Biochemist: The target is replication protein RepA from the TACK group.

Target sequence: MRISVISEIYPGQKALLIGIVVQSLENYIIVDDGTGKARVYSDQASKFRPKTPVLVAGMVRSAEEGMREIEAEAVVDVSGISLKDLSEVRVLMAKVYDIEREMMRRDVR

Starting binder: EEEEEEAKAFQIIFEFISKRLDRVLKRKKRKDDPDEMKEYKEQVDEIMDSLYKIKDRARSQGNFYLAEFLEFLLEDLKRLKKYLK

In silico complex, binder last:
């Protein structure tokens, strides 16, 4: 899975997200990737503080309006990366996703 | 320990990325417009150049987990670039 953007995820999808924690609670974090916000459920949610840049891999439970939810299989703290570099990685990964999606579309034609 | 948990989490993320790319590469390839494929190859090369720079910064800053993630991603992009030939 290449990096997904939160606004384009769908239920049943395995998603890889990169973004910033904006809220941390006991059993989930809220992650903002610039396109939207998602609730990321994790047993380790409380260890991730707000403003922490993270990578998230998991299964999308819901992507209905106002309720984007992901069951995390992994959450990785990538603190130390600059916000500029994080944003660049997110943009570059989205471009790769678009190329791979286009290649898959052409295969069915 | 915290470092062990991060390494385990990275292994899971690497498996997600590897499985996704393998599915793309196993799909039957049609003959495509060579100029379009060359354009995609150039885009991938530019992406890889940028990721190499970010990886080098991450390594120099001691962010070795991020550097390993970017190196894994660069290897997968090399495979994608060969597919675009």
């Amino acid at each position: 899975m290449r990096i997904s953007v939160i606004s384009e995820i769908y239920p049943g999808q395995k998603a890889l997200l990169i973004g910033i924690v904006v809220q941390s609670l006991e059993n989930y974090i809220i992650v903002d990737d610039g396109t939207g916000k998602a609730r990321v459920y994790s047993d380790q949610a409380s260890k991730f503080r707000p403003k922490t840049p993270v990578l998230v891999a998991g299964m999308v439970r819901s992507a209905e309006e106002g309720m984007r939810e992901i069951e995390a299989e992994a959450v990785v703290d990538v603190s130390g990366i600059s916000l500029k570099d994080l944003s660049e990685v997110r943009v570059l990964m989205a471009k790769v996703y678009d190329i791979e999606r286009e290649m898959m579309r052409r295969d069915v034609r | 320990e915290e470092e062990e948990e991060e390494a385990k989490a990275f292994q899971i993320i690497f498996e997600f990325i590897s499985k996704r790319l393998d599915r793309v590469l196993k799909r039957k390839k049609r003959k495509d417009d060579p100029d379009e494929m060359k354009e995609y190859k150039e885009q991938v090369d530019e992406i890889m150049d940028s990721l190499y720079k970010i990886k080098d910064r991450a390594r120099s800053q001691g962010n070795f987990y991020l550097a390993e993630f970017l190196e894994f991603l660069l290897e997968d992009l090399k495979r994608l670039k060969k597919y675009l030939k």

Structural biologist: Every structure here, and every gain, loss or tie in binding, is computed rather than measured.

Biochemist: Will R23E and K31G let the binder engage the target more strongly?

Structural biologist: No, far less strongly, by prediction. Neither R23 in the binder's first helix nor K31 in the following loop has a steady target contact, yet the variant cannot be placed reliably on the target. The contacts don't explain this, and the starting sequence remains the working design.

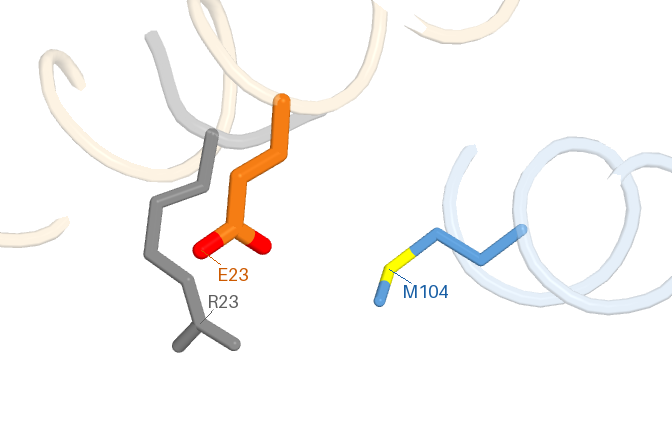
R23E near target M104, overlaid on the earlier pose, with the old side chain gray, the new one orange and target residues blue. Throughout, dashed lines are the polar contacts of just the one model drawn; the description keeps to bonds found in a majority of the models.

Biochemist: Is the binder worse after F16L and L73N?

Structural biologist: Yes, it is predicted to bind much worse. Binder F16, in helix 1, rests against target K14, A57, G58 and E73, while binder L73, in helix 3, only grazes target M93. The variant has no dependable pose. Losing the broad ring could be responsible, as could putting a polar amide in place of leucine.

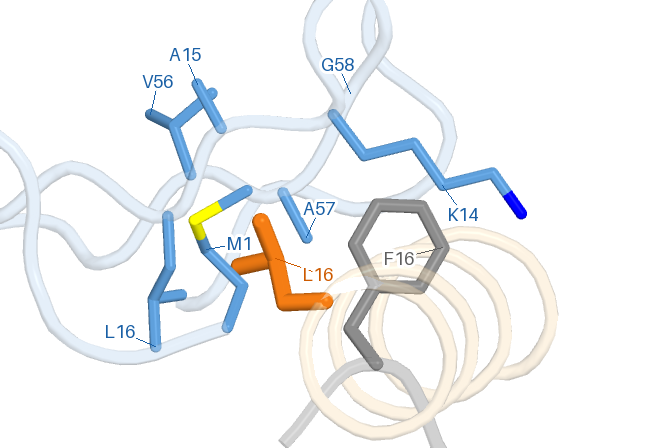
F16L overlaid on the earlier pose, with target residues including K14, A57 and G58.

Biochemist: With I12F and R20S, would the complex be more or less stable?

Structural biologist: Much less stable in the model. Both sit in helix 1, where I12 touches target E73 and A74, and R20 touches target M1. No clear binding arrangement survives. The ring may be too bulky, or serine too short to stand in for arginine.

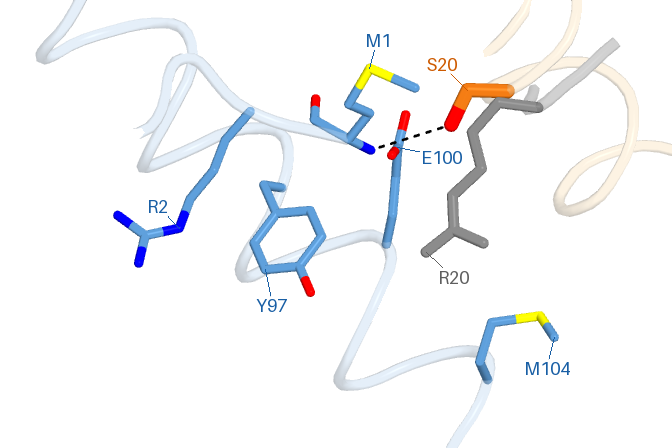
R20S with target residues including M1, E100 and M104.

Biochemist: Do Y65F and L66F leave binding intact?

Structural biologist: Yes, and they improve predicted binding. In helix 3, F66 keeps the leucine's contacts with target V78 and I81 and also reaches target L86. Position 65 has no steady contact before or after. Fuller coverage of a greasy patch is a plausible reason, though the mutations arrive together. This becomes the working design.

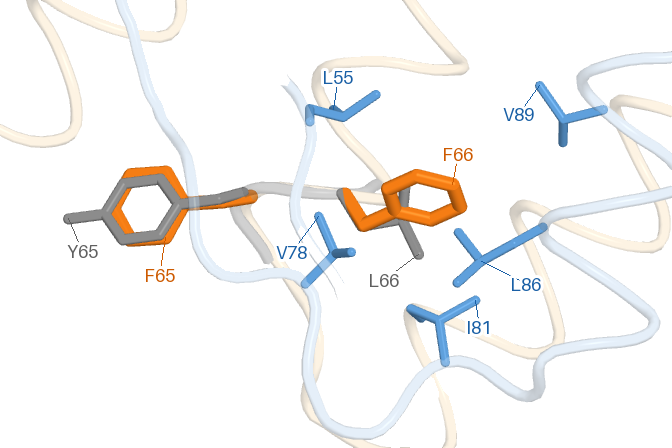
L66F and Y65F with target L55, V78, I81, L86 and V89.

Biochemist: Do R20F and Y40M weaken binding?

Structural biologist: Yes, the prediction is a severe loss. In the working design, binder R20 forms a salt bridge with target E100, and Y40 in helix 2 lies against target I99. The variant's placement is uncertain. Phenylalanine cannot pair with an acid and methionine lacks tyrosine's flat face, so either might contribute.

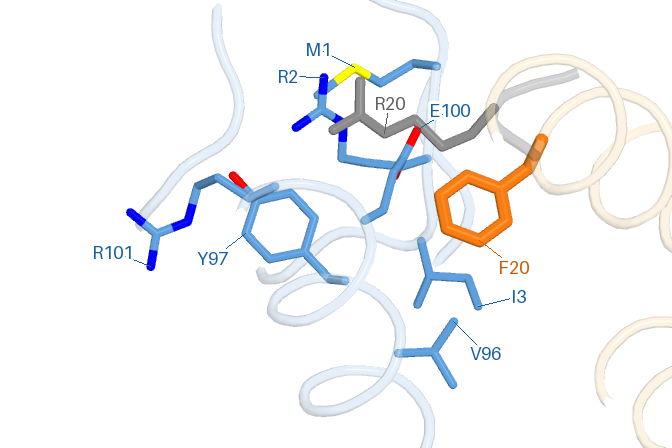
R20F with target residues including M1, Y97 and E100.

Biochemist: Will A9D and R27N make the binder hold on more tightly?

Structural biologist: No, about as tightly, the model says. In helix 1, A9 only brushes the target, whereas D9 meets target A74 and V76. In the loop, N27 gives up the arginine's salt bridge to target D107, but the backbone of binder K29 gains a hydrogen bond to that residue. These changes may offset each other. The working design stays.

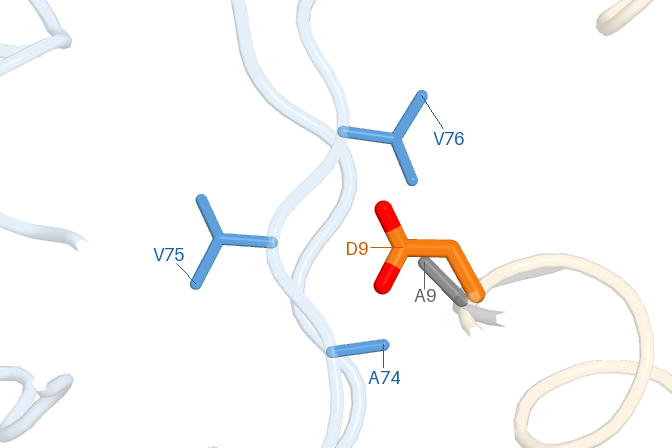
A9D with target A74, V75 and V76.

Biochemist: Do R27M and F66W make it a worse binder than the working design?

Structural biologist: Yes, it is expected to bind worse. M27 still touches target D107 but cannot form the salt bridge. W66 keeps target I81 and L86, trading V78 for V89. Since the bridge also disappears with R27N at no net cost, I suspect tryptophan fits less well, though neither mutation is tested alone.

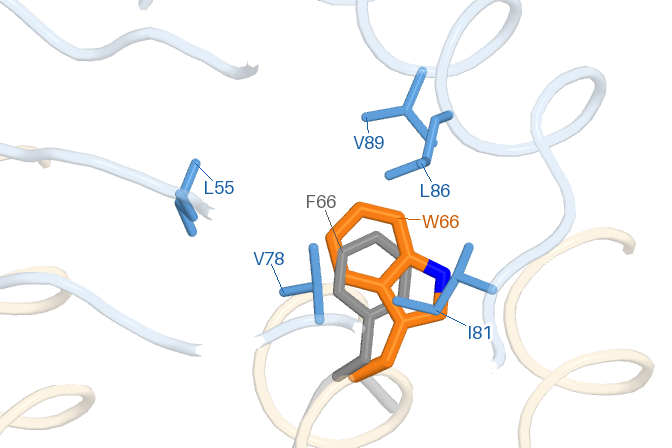
F66W with target L55, V78, I81, L86 and V89.

Biochemist: If F16K and L70K went in, would the complex gain or lose stability?

Structural biologist: It would lose a great deal, as modelled. Binder F16 covers the target surface around K14 and A57, and L70 in helix 3 touches target V89. With the lysines, no convincing pose emerges. Burying charge against nonpolar groups is costly, and K16 might also be repelled by target K14.

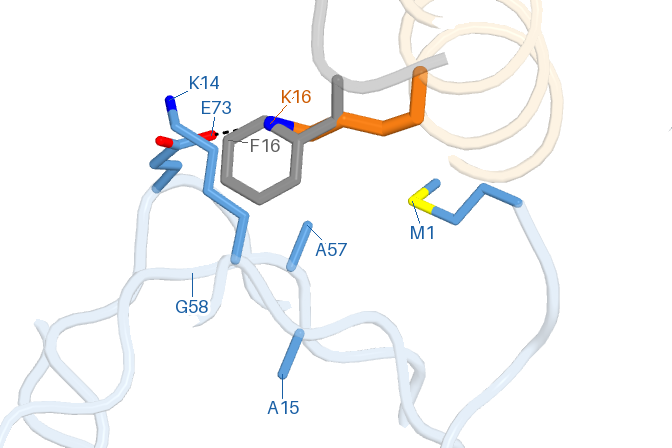
F16K with target residues including K14, A57, G58 and E73.

Biochemist: Does binding survive I12T and V44W intact?

Structural biologist: No, predicted binding is badly impaired. The smaller, more polar T12 keeps target A74 but loses E73. In helix 2, V44 scarcely reaches target I99, while W44 presses on both V96 and I99. Elsewhere, binder F16, V24 and R27 lose contacts. Perhaps the tryptophan nudges the binder out of place, or threonine seals its site poorly.

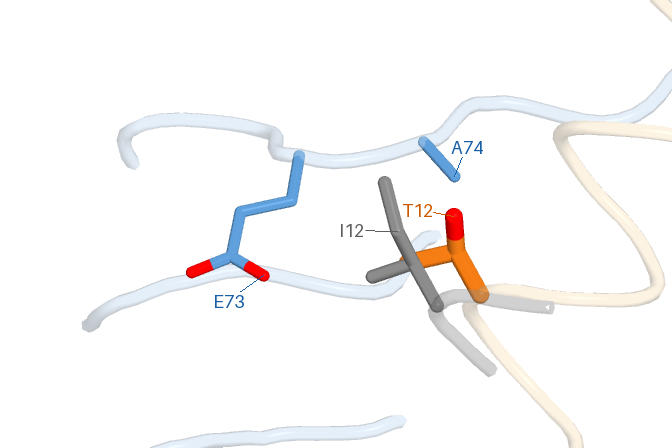
I12T with target E73 and A74.

Biochemist: Do E2R and A9F weaken binding?

Structural biologist: No, they are predicted to strengthen it greatly. Where A9 hardly reaches the target, F9 spreads over its strand residues L16, L55, A57 and V76. Binder E2 has no steady contact, but R2 hydrogen-bonds to the backbone of target D77. Binder E5 also gains a hydrogen bond to the backbone of target V75. The ring probably fills a hydrophobic gap that alanine and aspartate cannot, although R2 may share the credit. This is the new working design.

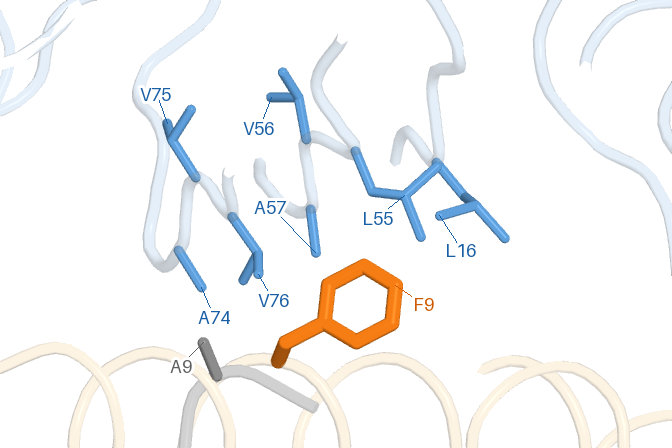
A9F with target residues including L16, L55, A57 and V76.

Biochemist: Will I12K and F69M give a stronger grip on the target?

Structural biologist: No, the computed grip is far weaker. Binder I12 now touches target A57 and E73, whereas K12 finds no steady partner. In helix 3, F69 lies on target L16 and L55, but M69 only skims L55. Binder E5 loses its hydrogen bond too. Both mutations strip packing from the target's strands, which likely explains the drop.

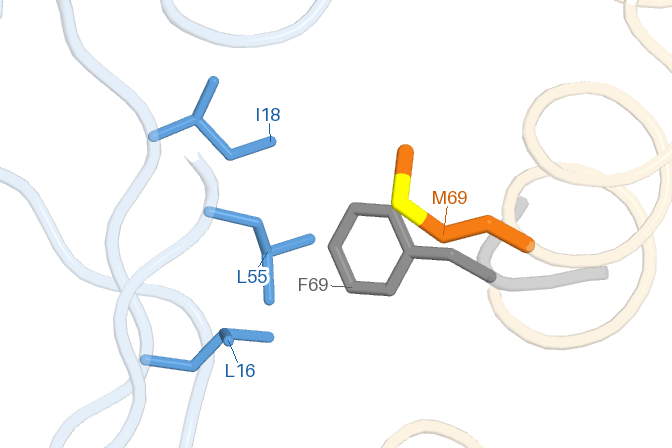
F69M with target L16, I18 and L55.

Biochemist: Is the binder worse for carrying R20M and F66Q?

Structural biologist: Yes, far worse in the prediction. Binder R20 pairs with target E100, and F66 now nestles among target L55, V78, I81, L86 and V89. The variant has no trustworthy pose. Methionine removes the charge pairing and glutamine brings a polar group into an oily pocket, so both are suspects.

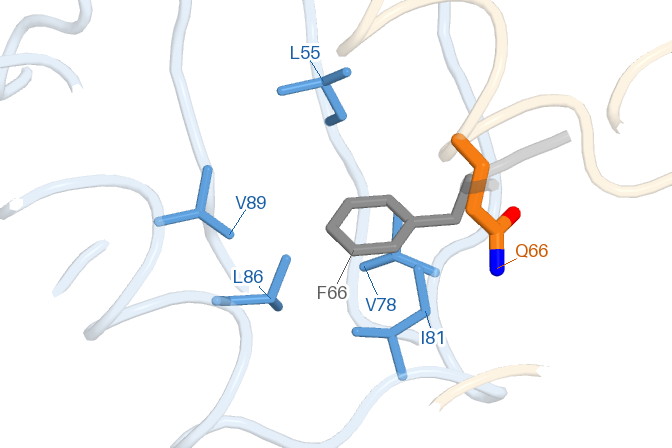
F66Q with target L55, V78, I81, L86 and V89.

Biochemist: Would K28Y and Y40F make the complex more or less stable?

Structural biologist: About equally stable, by calculation. In the binder's loop, Y28 touches target M103, but the backbone hydrogen bond from K28 to target D107 is gone. F40 keeps the tyrosine's contacts with target I99 and M103 and adds E102, suggesting that the hydroxyl is dispensable. The working design is unchanged.

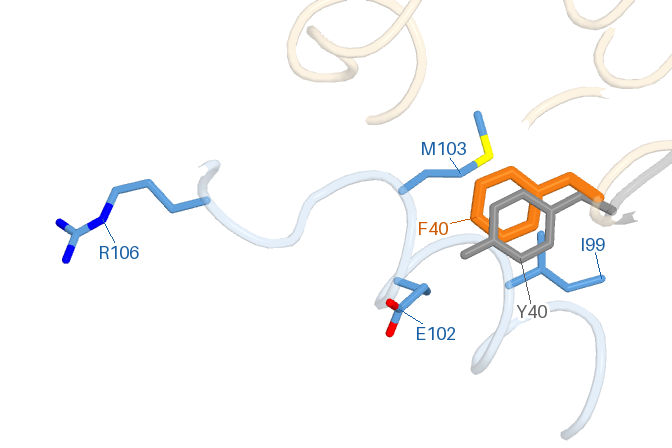
Y40F with target I99, E102, M103 and R106.

Biochemist: Do E5M and Y83F leave binding intact?

Structural biologist: Yes, predicted binding is essentially untouched. M5 stays on target A74 but loses the hydrogen bond to V75, and F83 in helix 3 drops the tyrosine's contact with target M103. Those interactions may be minor, or offset as binder K8 and F9 gain packing. Neither mutation is kept.

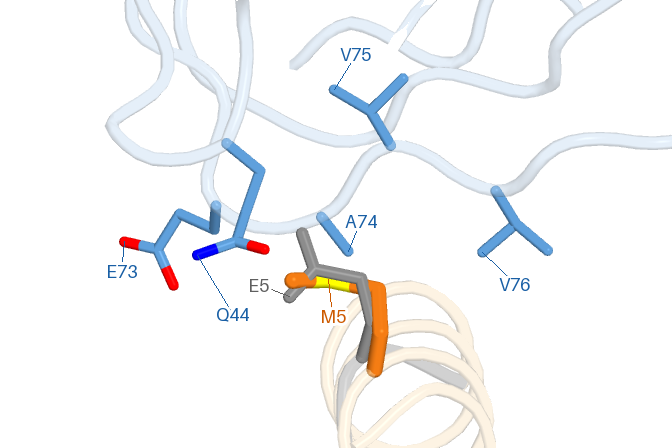
E5M with target residues including A74, V75 and V76.

Biochemist: Do S50L and F69Q weaken binding?

Structural biologist: Yes, sharply, according to the model. S50 in helix 2 sits against target L92, and binder F69 covers target L16 and L55. The variant cannot be positioned with confidence. Glutamine is a poor match for those leucines, and L50 may crowd a spot where serine fits.

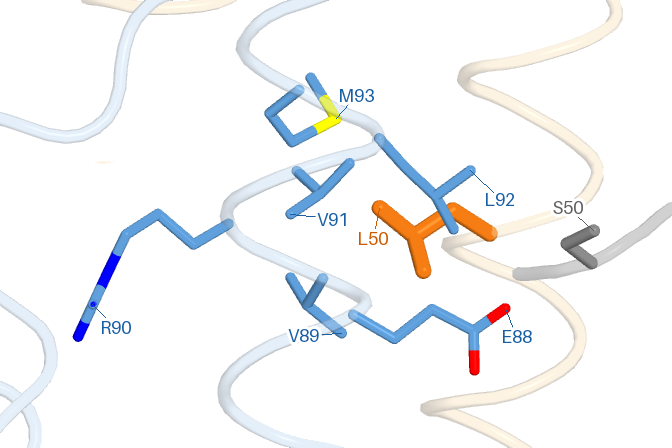
S50L overlaid on the earlier pose, with target residues including E88, V89 and L92.

Biochemist: Will L21I and F65L let the binder engage more strongly?

Structural biologist: No, less strongly, as computed. Position 21 in helix 1 has no steady target contact with either side chain. Binder F65, however, now rests on target L55, V76 and V78, and L65 retains only V76. The ring's reach seems to matter, though I21 could also disturb the binder's fold.

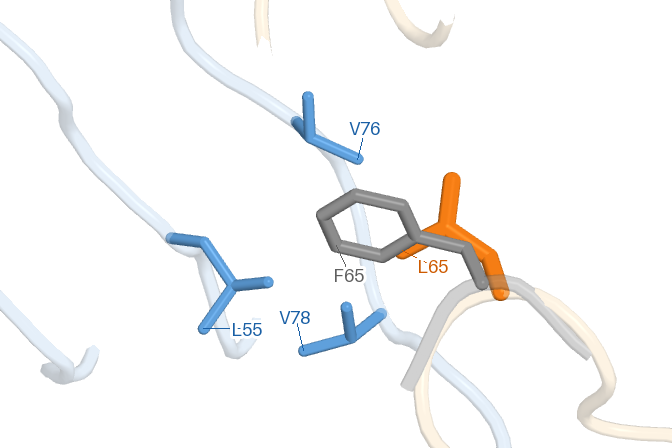
F65L with target L55, V76 and V78.

Biochemist: Is it a worse binder after E15V and F69I?

Structural biologist: Yes, predicted binding is worse. In helix 1, E15 just grazes target K14, and V15 makes no steady contact. I69 loses the phenylalanine's hold on target L16 and L55. Together with the methionine and glutamine variants, this suggests that position 69 needs size and shape as well as hydrophobicity.

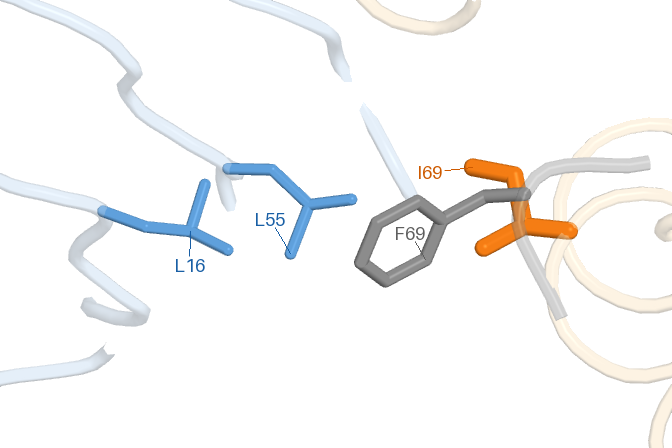
F69I with target L16 and L55.

Biochemist: Which design comes out best overall?

Structural biologist: The one carrying E2R, A9F, Y65F and L66F. It is predicted to bind far better than the start, with a confidently modelled interface.

Final binder: EREEEEAKFFQIIFEFISKRLDRVLKRKKRKDDPDEMKEYKEQVDEIMDSLYKIKDRARSQGNFFFAEFLEFLLEDLKRLKKYLK

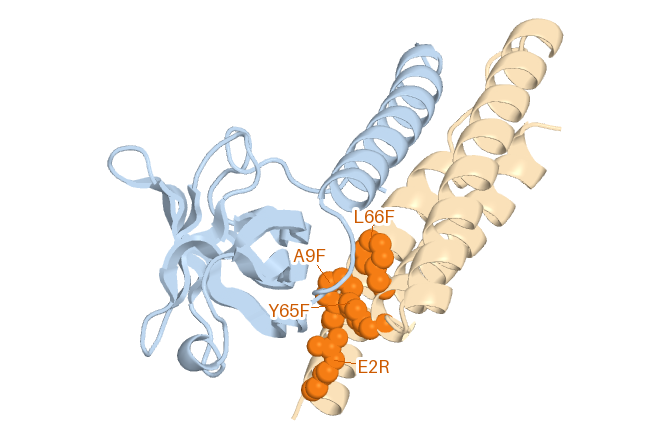
The final complex, with the target pale blue, the binder pale orange and side chains that differ from the start as orange spheres.

Biochemist: What does this target want from a binder?

Structural biologist: The predictions favor phenylalanines at binder positions 9, 65, 66 and 69, covering the target's hydrophobic strand residues L16, L55, A57, V76 and V78 and reaching I81, L86 and V89. Beside them, they favor keeping binder I12 and F16.

Along the target's helical stretch from V89 to M103, the modelled interface relies on nonpolar packing from binder I47, L51, I54, L70 and L77, most of them never varied, and accepts tyrosine or phenylalanine at 40. Binder R20 and R57 pair with target E100 and D85, and R2 reaches the backbone of target D77. Positions 5, 27, 28 and 83 appear more forgiving.

The predictions argue against charged or polar side chains at binder 12, 16, 66, 69 and 70, smaller replacements for the rings at 16, 65 and 69, and loss of the arginine at 20. Extra bulk is no guarantee, since variants with F12, W44, L50 or W66 all fare worse. Every mutation comes paired with another, so these preferences for individual positions remain inferences.